The target was an MFS transporter from unclassified Blastocatellia, possibly just one domain of it.

Target sequence: MKSEFKFHDVLRVRFADTDLQGIVFNGNYLTYYDNAWTEYFRAMGLTYGFLLESGVDTVLARTSIEFKSVARFDDLLEVYARISSMGRTSLIFDFEIYPKDEDRLISKAISVYVCVDPKTLGKIEVPEWLRGQISEFEEREFRN

Starting nanobody, numbered sequentially along the chain: EVQLVESGGGLVQAGGSLRLSCVASGIILRNDIMAWYRQPPGNERDWVATITKRATGYADSVKGRFTVSRDNAKNTLYLQMNSLEPEDTATYYCWDNSNKIWGQGTLVTVSS

Modelled complex:
């Protein structure tokens, strides 16, 4: 449900995103979600560069994508993103994609990102300052 | 003019303490994401600590020894540095992530 999200990114479907019928190729949804990840953190004031310089990176460990309806060349899409839970070392993202000004669900995903040390790629705990920033942005408290 | 000015650096014996200050003018720091970095002589700038509205975070090398805080009434960010070691010798910079502004830095020298 769109109403559960504080944030969405906007993109336009390009020819390069589509097959011969002008429908978005399944694999390109991963790119839409990845870009939404980037813009999600930017919206709370955290560029990727700042995250790296502050000792935290993430690695996508798992994703599950559902394809509910099609998106076509030249559609404007709203890619909704939120963190729905945080584990000791993981951030769970929910994503939902809708056409602009419509309630028709195009795709949804649940993705597991693991926090890592940017230099070693070793798994680390989600930093407390990052938990706090996410809790502020999502306007909720997360259980450990 | 918007600027950040660090102070409180100096020469200190190993095991000693210093408190660094970062005073902002032309902006209000109240809820900004801010950070301290340090640049050891001849080396790259390293992250030290971050403060957000709700929380703080520290590099492993300084956890338990350094504390970042802010005083909104004085528009000032602080770094309390305890149990200083020679490896803490560096120029310390504050960073306001919301306004993308660096301070000029303050030198801390820890002698053995």
């Amino acid at each position: 449900m769109k109403s559960e999200f504080k944030f969405h990114d906007v993109l336009r479907v390009r020819f390069a995103d589509t097959d011969l019928q002008g429908i978005v190729f399944n694999g390109n949804y991963l790119t839409y979600y990845d870009n939404a990840w980037t813009e999600y953190f930017r919206a709370m004031g955290l560029t990727y560069g700042f995250l790296l310089e502050s000792g935290v990176d993430t690695v996508l460990a798992r994703t599950s994508i559902e394809f509910k309806s099609v998106a076509r060349f030249d559609d404007l899409l709203e890619v909704y993103a939120r963190i729905s839970s945080m584990g000791r070392t993981s951030l769970i993202f929910d994503f939902e994609i809708y056409p602009k000004d419509e309630d028709r669900l195009i795709s949804k995903a649940i993705s597991v990102y693991v926090c890592v040390d940017p230099k070693t790629l070793g798994k680390i705990e989600v930093p407390e300052w990052l938990r706090g920033q996410i809790s502020e942005f999502e306007e909720r408290e997360f259980r450990n | 003019e918007v600027q950040l000015v660090e102070s409180g650096g100096g020469l200190v014996q190993a095991g000693g303490s210093l408190r660094l200050s970062c005073v902002a003018s032309g902006i209000i720091l109240r809820n900004d994401i801010m950070a301290w970095y340090r640049q050891p002589p001849g080396n790259e700038r390293d992250w030290v600590a971050t403060i957000t509205k709700r929380a703080t975070g520290y590099a492993d090398s300084v956890k338990g020894r350094f504390t970042v805080s802010r005083d909104n009434a004085k528009n000032t960010l602080y770094l309390q540095m305890n149990s200083l070691e020679p490896e803490d010798t560096a120029t310390y910079y504050c960073w306001d992530n919301s306004n993308k502004i660096w301070g000029q830095g303050t030198l801390v020298t820890v002698s053995s």

All structures and effects on binding described here were computed, and none was measured.

## Mutant 1: T52->G

Following T52->G, the complex showed impaired predicted binding relative to the starting design. The binder's T52, in CDR2, had packed against the target's W129, whereas glycine only grazed W129 and Q133. The binder's K53 gained a backbone hydrogen bond to Q133, but this apparently did not make up for removing a side chain from the tryptophan's surface.

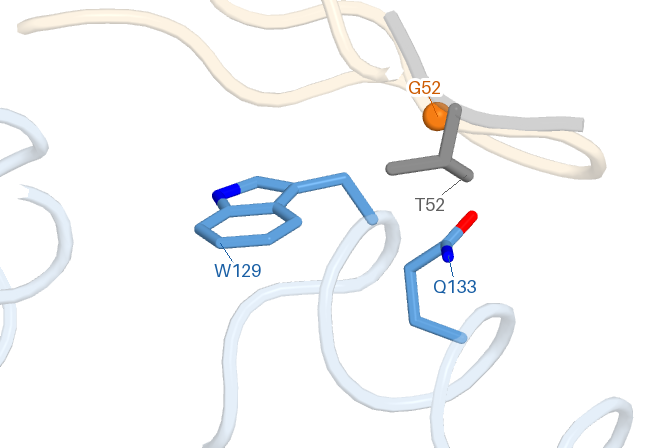
T52->G near the target's W129 and Q133, with the old side chain gray, the new residue orange and target residues blue. Throughout, dashed lines are the polar contacts of just the one model drawn; some don't hold up in repeat predictions, and the text doesn't count them.

## Mutant 2: T52->H + W95->F

For T52->H + W95->F, the prediction against this target was strongly unfavorable. The binder's T52 had rested on the target's W129, and its CDR3 residue W95 on the target's F50. The mutant could not be placed reliably. Histidine may have been too bulky or phenylalanine too small, but the effects could not be separated.

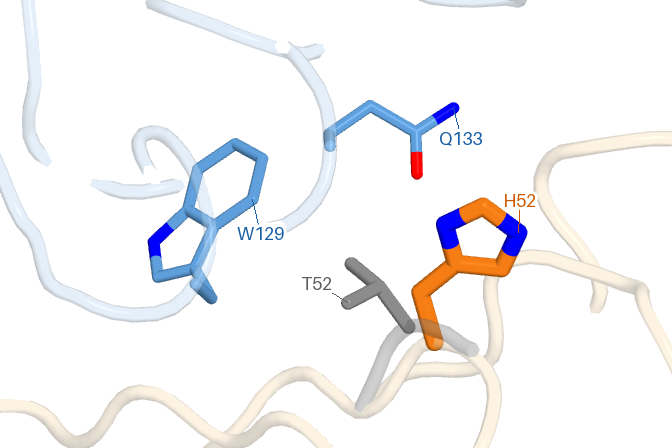
T52->H laid onto the earlier pose, beside the target's W129 and Q133.

## Mutant 3: A35->I

Carrying A35->I, the binder was predicted to be far weaker than the running best, still the starting design. Its CDR1 residue A35 had lightly touched the target's F50, and with isoleucine no dependable binding geometry emerged. A larger hydrophobic side chain can fill a gap, but here there was probably too little room.

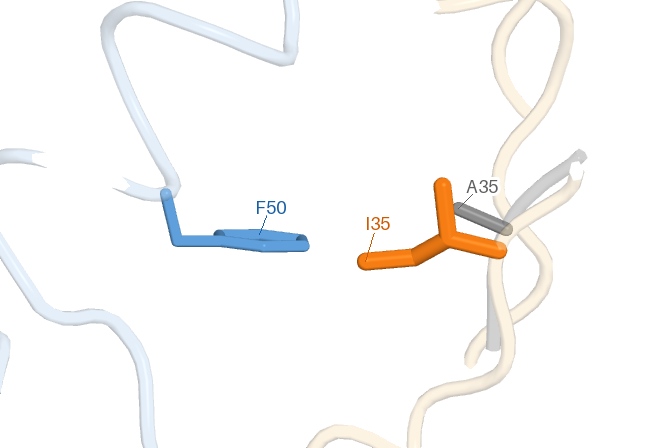
A35->I next to the target's F50.

## Mutant 4: T56->W

Predicted binding, given T56->W, dropped. The binder's T56, in CDR2, had only brushed the target's E128 and W129. Tryptophan offers a broad surface for aromatic packing, but the mutant's placement was uncertain, so no such gain could be seen.

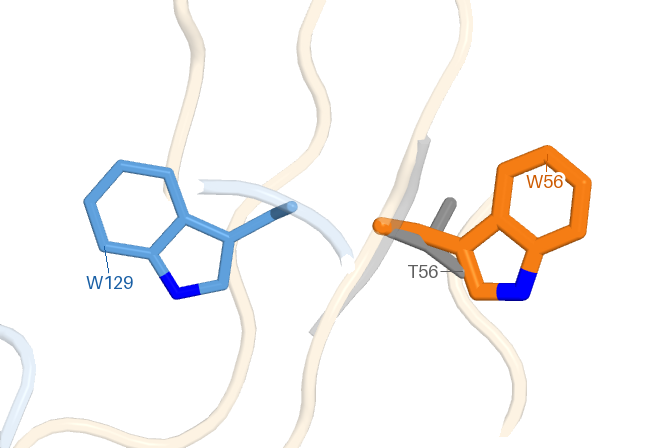
T56->W near the target's W129.

## Mutant 5: T52->D + G57->P + W95->I + N97->R

Following T52->D + G57->P + W95->I + N97->R, modelled binding was severely impaired. The binder's T52 and G57 had lain by the target's W129, and its W95 and N97 against the target's F50. N97, in CDR3, had also hydrogen-bonded to the backbone of the target's G45. The mutant had no trustworthy pose. Charges beside aromatic rings, a stiffened backbone or the lost tryptophan could each have contributed.

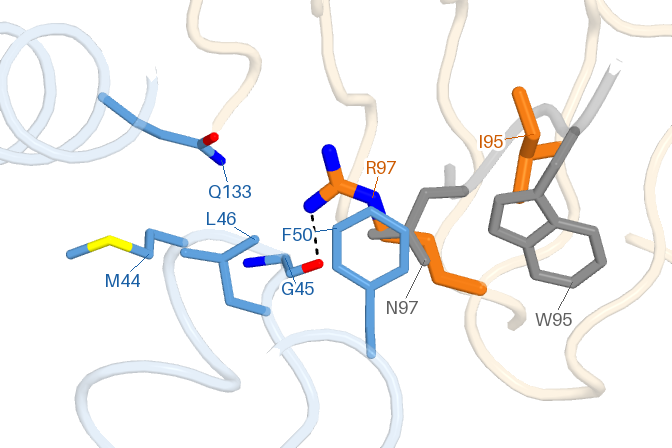
N97->R and W95->I among the target's M44, G45, L46, F50 and Q133.

## Mutant 6: T52->S + K53->Y + R54->D + N97->F

The combination T52->S + K53->Y + R54->D + N97->F was computed to be highly unfavorable. In CDR2, the binder's K53 had formed a salt bridge with the target's E136, and its R54 with both E136 and E141. The mutant, whose position remained unresolved, lacked both positive charges and carried an acid in place of one. It also lacked the methyl group of T52 and the amide of N97, so charge was only one plausible cause.

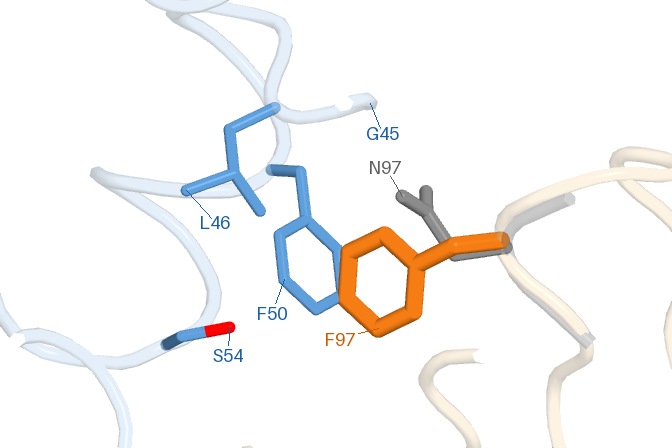
N97->F laid onto the earlier pose, with the target's G45, L46, F50 and S54.

## Mutant 7: T50->Q + R54->E + N97->Y + K100->V

With T50->Q + R54->E + N97->Y + K100->V, the binder was expected to be much weaker than the running best. Its T50, in CDR2, had packed on the target's W129, while K100, in CDR3, had skimmed the target's T47. No convincing complex was obtained. As in the previous mutant, position 54 turned acidic and position 97 aromatic, which suggested repulsion from the target's glutamates or a lost hydrogen bond without isolating either.

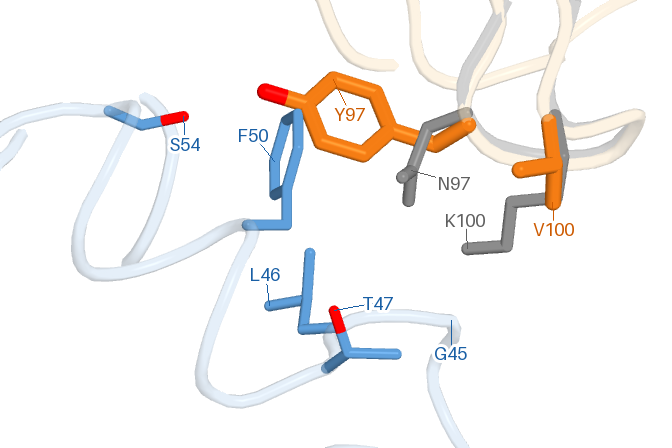
N97->Y and K100->V laid onto the earlier pose, with the target's G45, L46, T47, F50 and S54.

## Mutant 8: I28->D + T52->V

Computed binding fell with I28->D + T52->V. The binder's position 28, in CDR1, made no lasting target contact before or after. V52 packed on the target's Q133, where threonine had packed on W129. The binder's I33 lost its contact with Q133, and its R54 lost the salt bridge to the target's E141. These losses could explain the decline, though not which mutation caused it.

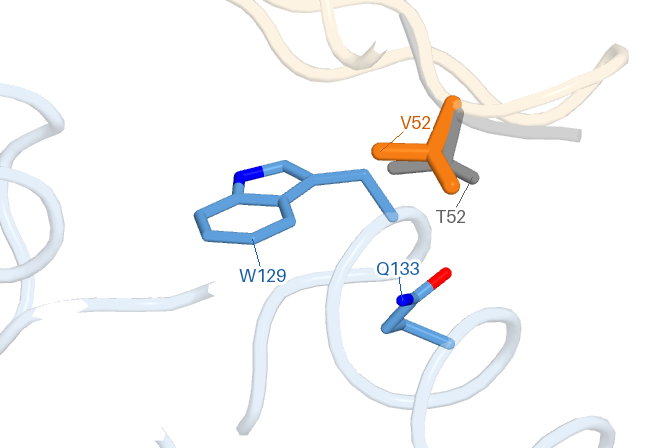
T52->V beside the target's W129 and Q133.

## Mutant 9: D32->N + A55->G

Following D32->N + A55->G, the complex showed improved predicted binding, and this mutant became the running best. The binder's CDR1 residue 32 had no persistent target contact in either form. In CDR2, A55 had packed on the target's W129, while glycine only brushed E128 and W129. The contacts did not explain the gain. Glycine may have relaxed the loop, or removing a negative charge may have suited this acidic site.

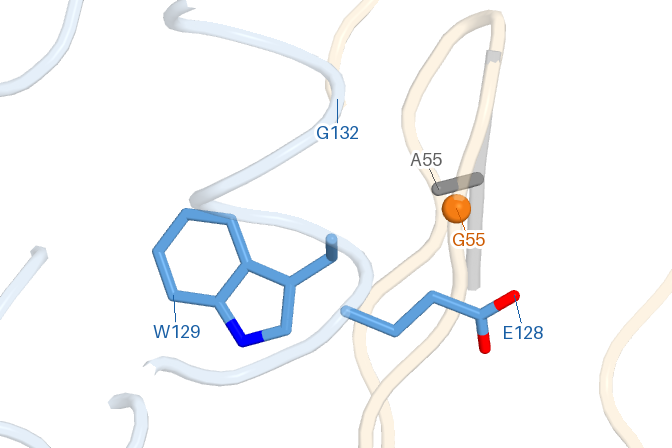
A55->G near the target's E128, W129 and G132.

## Mutant 10: T52->V

On the new running best, T52->V was predicted to be strongly favorable, and it was kept. The binder's threonine had packed on the target's W129, and valine reached both W129 and Q133. Valine has nearly the same shape, with a methyl replacing the hydroxyl, which probably suited the tryptophan's nonpolar face. The gain came despite lost packing between the binder's W47 and the target's G55, and between the binder's W95 and the target's F50. Mutant 8 had included the same valine alongside I28->D and on a different background, so context evidently mattered.

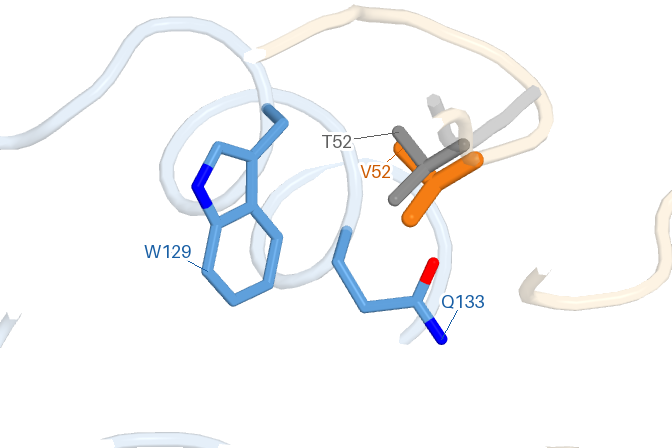
T52->V with the target's W129 and Q133.

## Mutant 11: R54->S

Carrying R54->S, the binder was modelled as weaker than the running best. Serine preserved the packing on the target's G132 and E136 and hydrogen-bonded to E136, but arginine's salt bridges to E136 and E141 were gone. A short, neutral side chain seemed an incomplete substitute for a long, positive one.

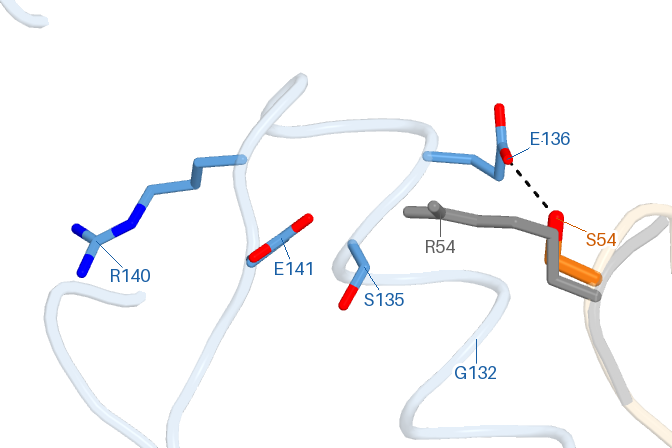
R54->S among the target's G132, S135, E136, R140 and E141.

## Mutant 12: I33->T + T50->Y + K53->S + W95->Y

Given I33->T + T50->Y + K53->S + W95->Y, predicted binding dropped sharply. The binder's I33, in CDR1, had packed on the target's G45, L46, F50 and Q133, and its T50 on the target's F50 and W129. K53 had supplied a salt bridge, while W95 had scarcely reached the target. The mutant could not be positioned with confidence. Lost hydrophobic surface, crowding and lost charge were all possible causes.

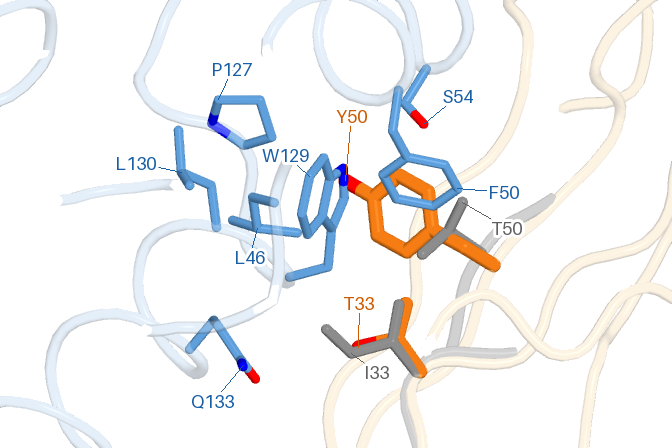
I33->T and T50->Y laid onto the earlier pose, with the target's L46, F50, S54, P127, W129, L130 and Q133.

## Mutant 13: K53->G + G55->S

Following K53->G + G55->S, the complex showed greatly impaired computed binding and no reliable pose. Removing the binder's lysine ruled out its packing and salt bridge with the target's E136. Serine also added a side chain where the binder's G55 had grazed the target's E128 and W129. Either change might have unsettled CDR2.

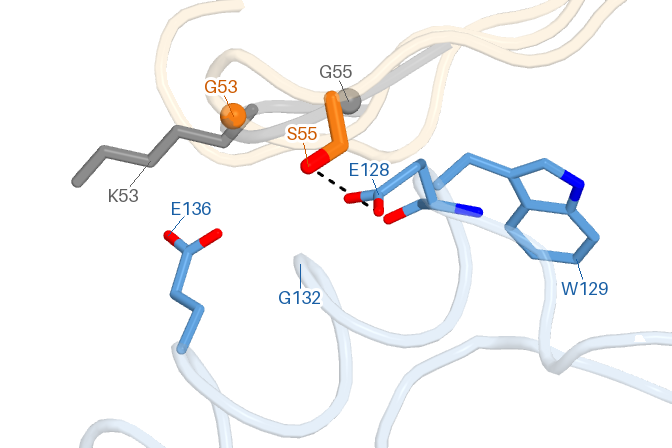
G55->S and K53->G near the target's E128, W129, G132 and E136.

## Mutant 14: K53->R + N97->K

The pair K53->R + N97->K was very unfavorable in the prediction. The binder's R53 still packed on the target's E136 but formed no salt bridge. K97 still packed on the target's F50 but lacked the hydrogen bond to the G45 backbone. The binder's I33 and V52 also lost the target's L46 and Q133, respectively. Side-chain geometry appeared to matter as well as charge.

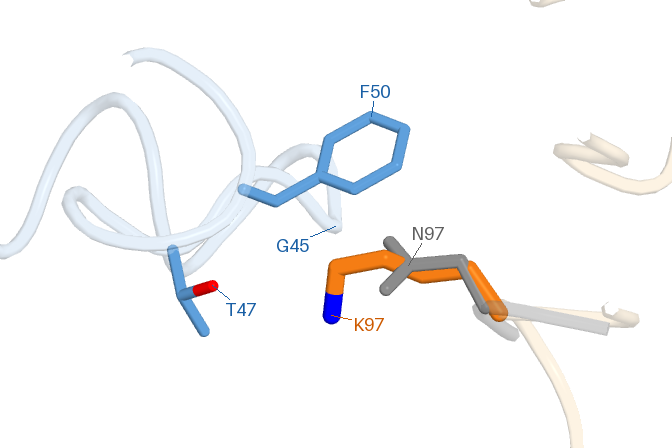
N97->K near the target's G45, T47 and F50.

## Mutant 15: I28->E + R30->G + T50->V + S98->T

Carrying I28->E + R30->G + T50->V + S98->T, the binder was predicted to be stronger than the running best and replaced it. Its positions 28, 30 and 98 had no sustained target contacts before or after. V50 packed on the target's F50 and W129, as threonine had, while a backbone hydrogen bond between the binder's T56 and W129 disappeared. A more hydrophobic residue between two aromatic rings was a plausible benefit, but no mutant tested it alone.

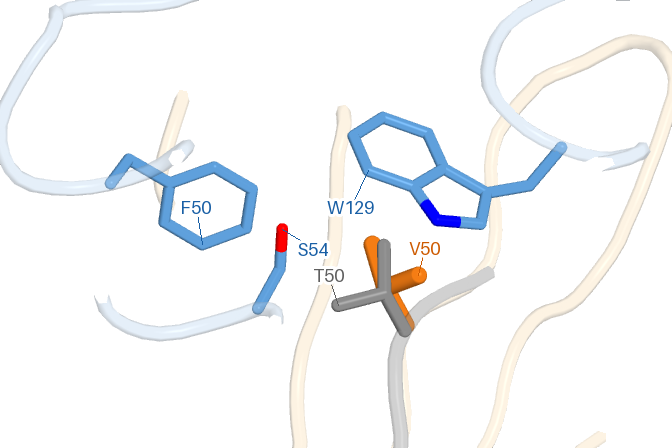
T50->V with the target's F50, S54 and W129.

## Mutant 16: I33->F + K53->Y

Modelled binding fell steeply with I33->F + K53->Y. The binder's F33 kept contact with the target's G45, L46 and F50 but not Q133, and Y53 packed on E136 without a salt bridge. The binder's W47 gained packing on F50, while its A35, Y37 and R54 lost packing on the target's F50, E53 and E136, respectively. Together, the two rings seemed to shift the interface.

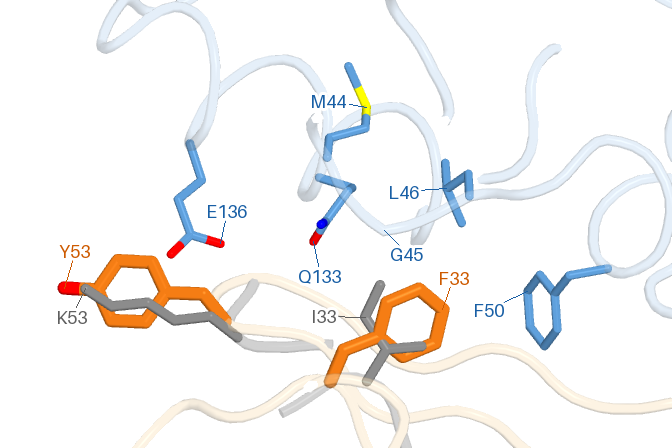
I33->F and K53->Y among the target's M44, G45, L46, F50, Q133 and E136.

## Mutant 17: G57->V

Following G57->V, predicted binding was heavily impaired. The binder's G57, in CDR2, had made only glancing contact with the target's W129, yet valine left the pose uncertain. This position may have needed glycine's small size or its backbone freedom.

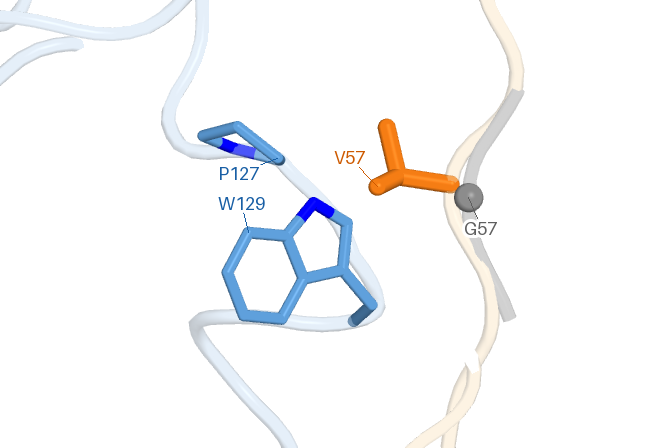
G57->V laid onto the earlier pose, beside the target's P127 and W129.

## Mutant 18: I33->E

Against this target, I33->E was computed to be strongly unfavorable. The binder's glutamate hydrogen-bonded to the target's Q133 but gave up isoleucine's packing on G45, L46, F50 and Q133. The binder's A35 also lost contact with F50. One hydrogen bond probably could not pay for placing a charge in a largely nonpolar patch.

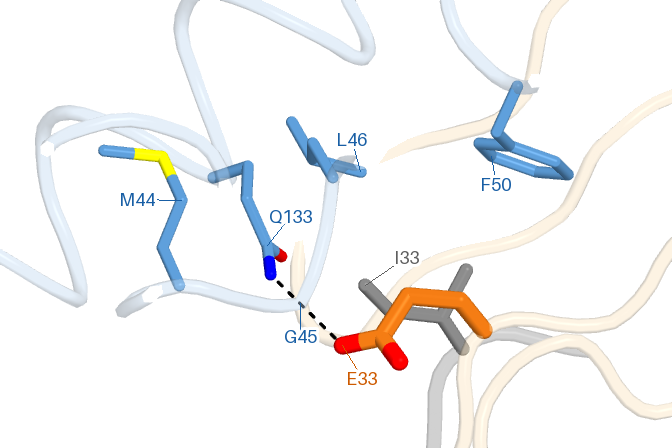
I33->E among the target's M44, G45, L46, F50 and Q133.

## What the predictions favored

The overall best was mutant 15, which carried I28->E + R30->G + D32->N + T50->V + T52->V + A55->G + S98->T. It had a confidently modelled interface and far better predicted binding than the start.

Its sequence: EVQLVESGGGLVQAGGSLRLSCVASGIELGNNIMAWYRQPPGNERDWVAVIVKRGTGYADSVKGRFTVSRDNAKNTLYLQMNSLEPEDTATYYCWDNTNKIWGQGTLVTVSS

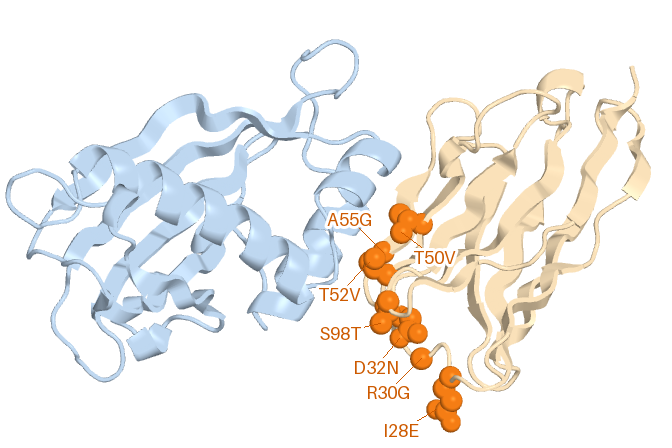
The whole final complex, with the target pale blue, the binder pale orange and side chains that differ from the start as orange spheres.

The predictions favored compact hydrophobic side chains against the target's L46, F50, W129 and Q133, supplied by the binder's I33, V50 and V52. Valine at 52 was the only gain traced to a single mutation. They also favored the binder's K53 and R54, which in the best design formed salt bridges with the target's E136 and E141, respectively.

The binder's N97 supplied a hydrogen bond to the target's G45 backbone, although it was never mutated alone. The framework residues Y37 and W47 packed on the target's E53, with Y37 also hydrogen-bonding to it and W47 reaching S54, but neither was varied.

The changes to avoid, by these predictions, were extra bulk at the binder's positions 35, 56 and 57, an acid at 33, removal of the side chain at 52, and loss of the positive charge at 54.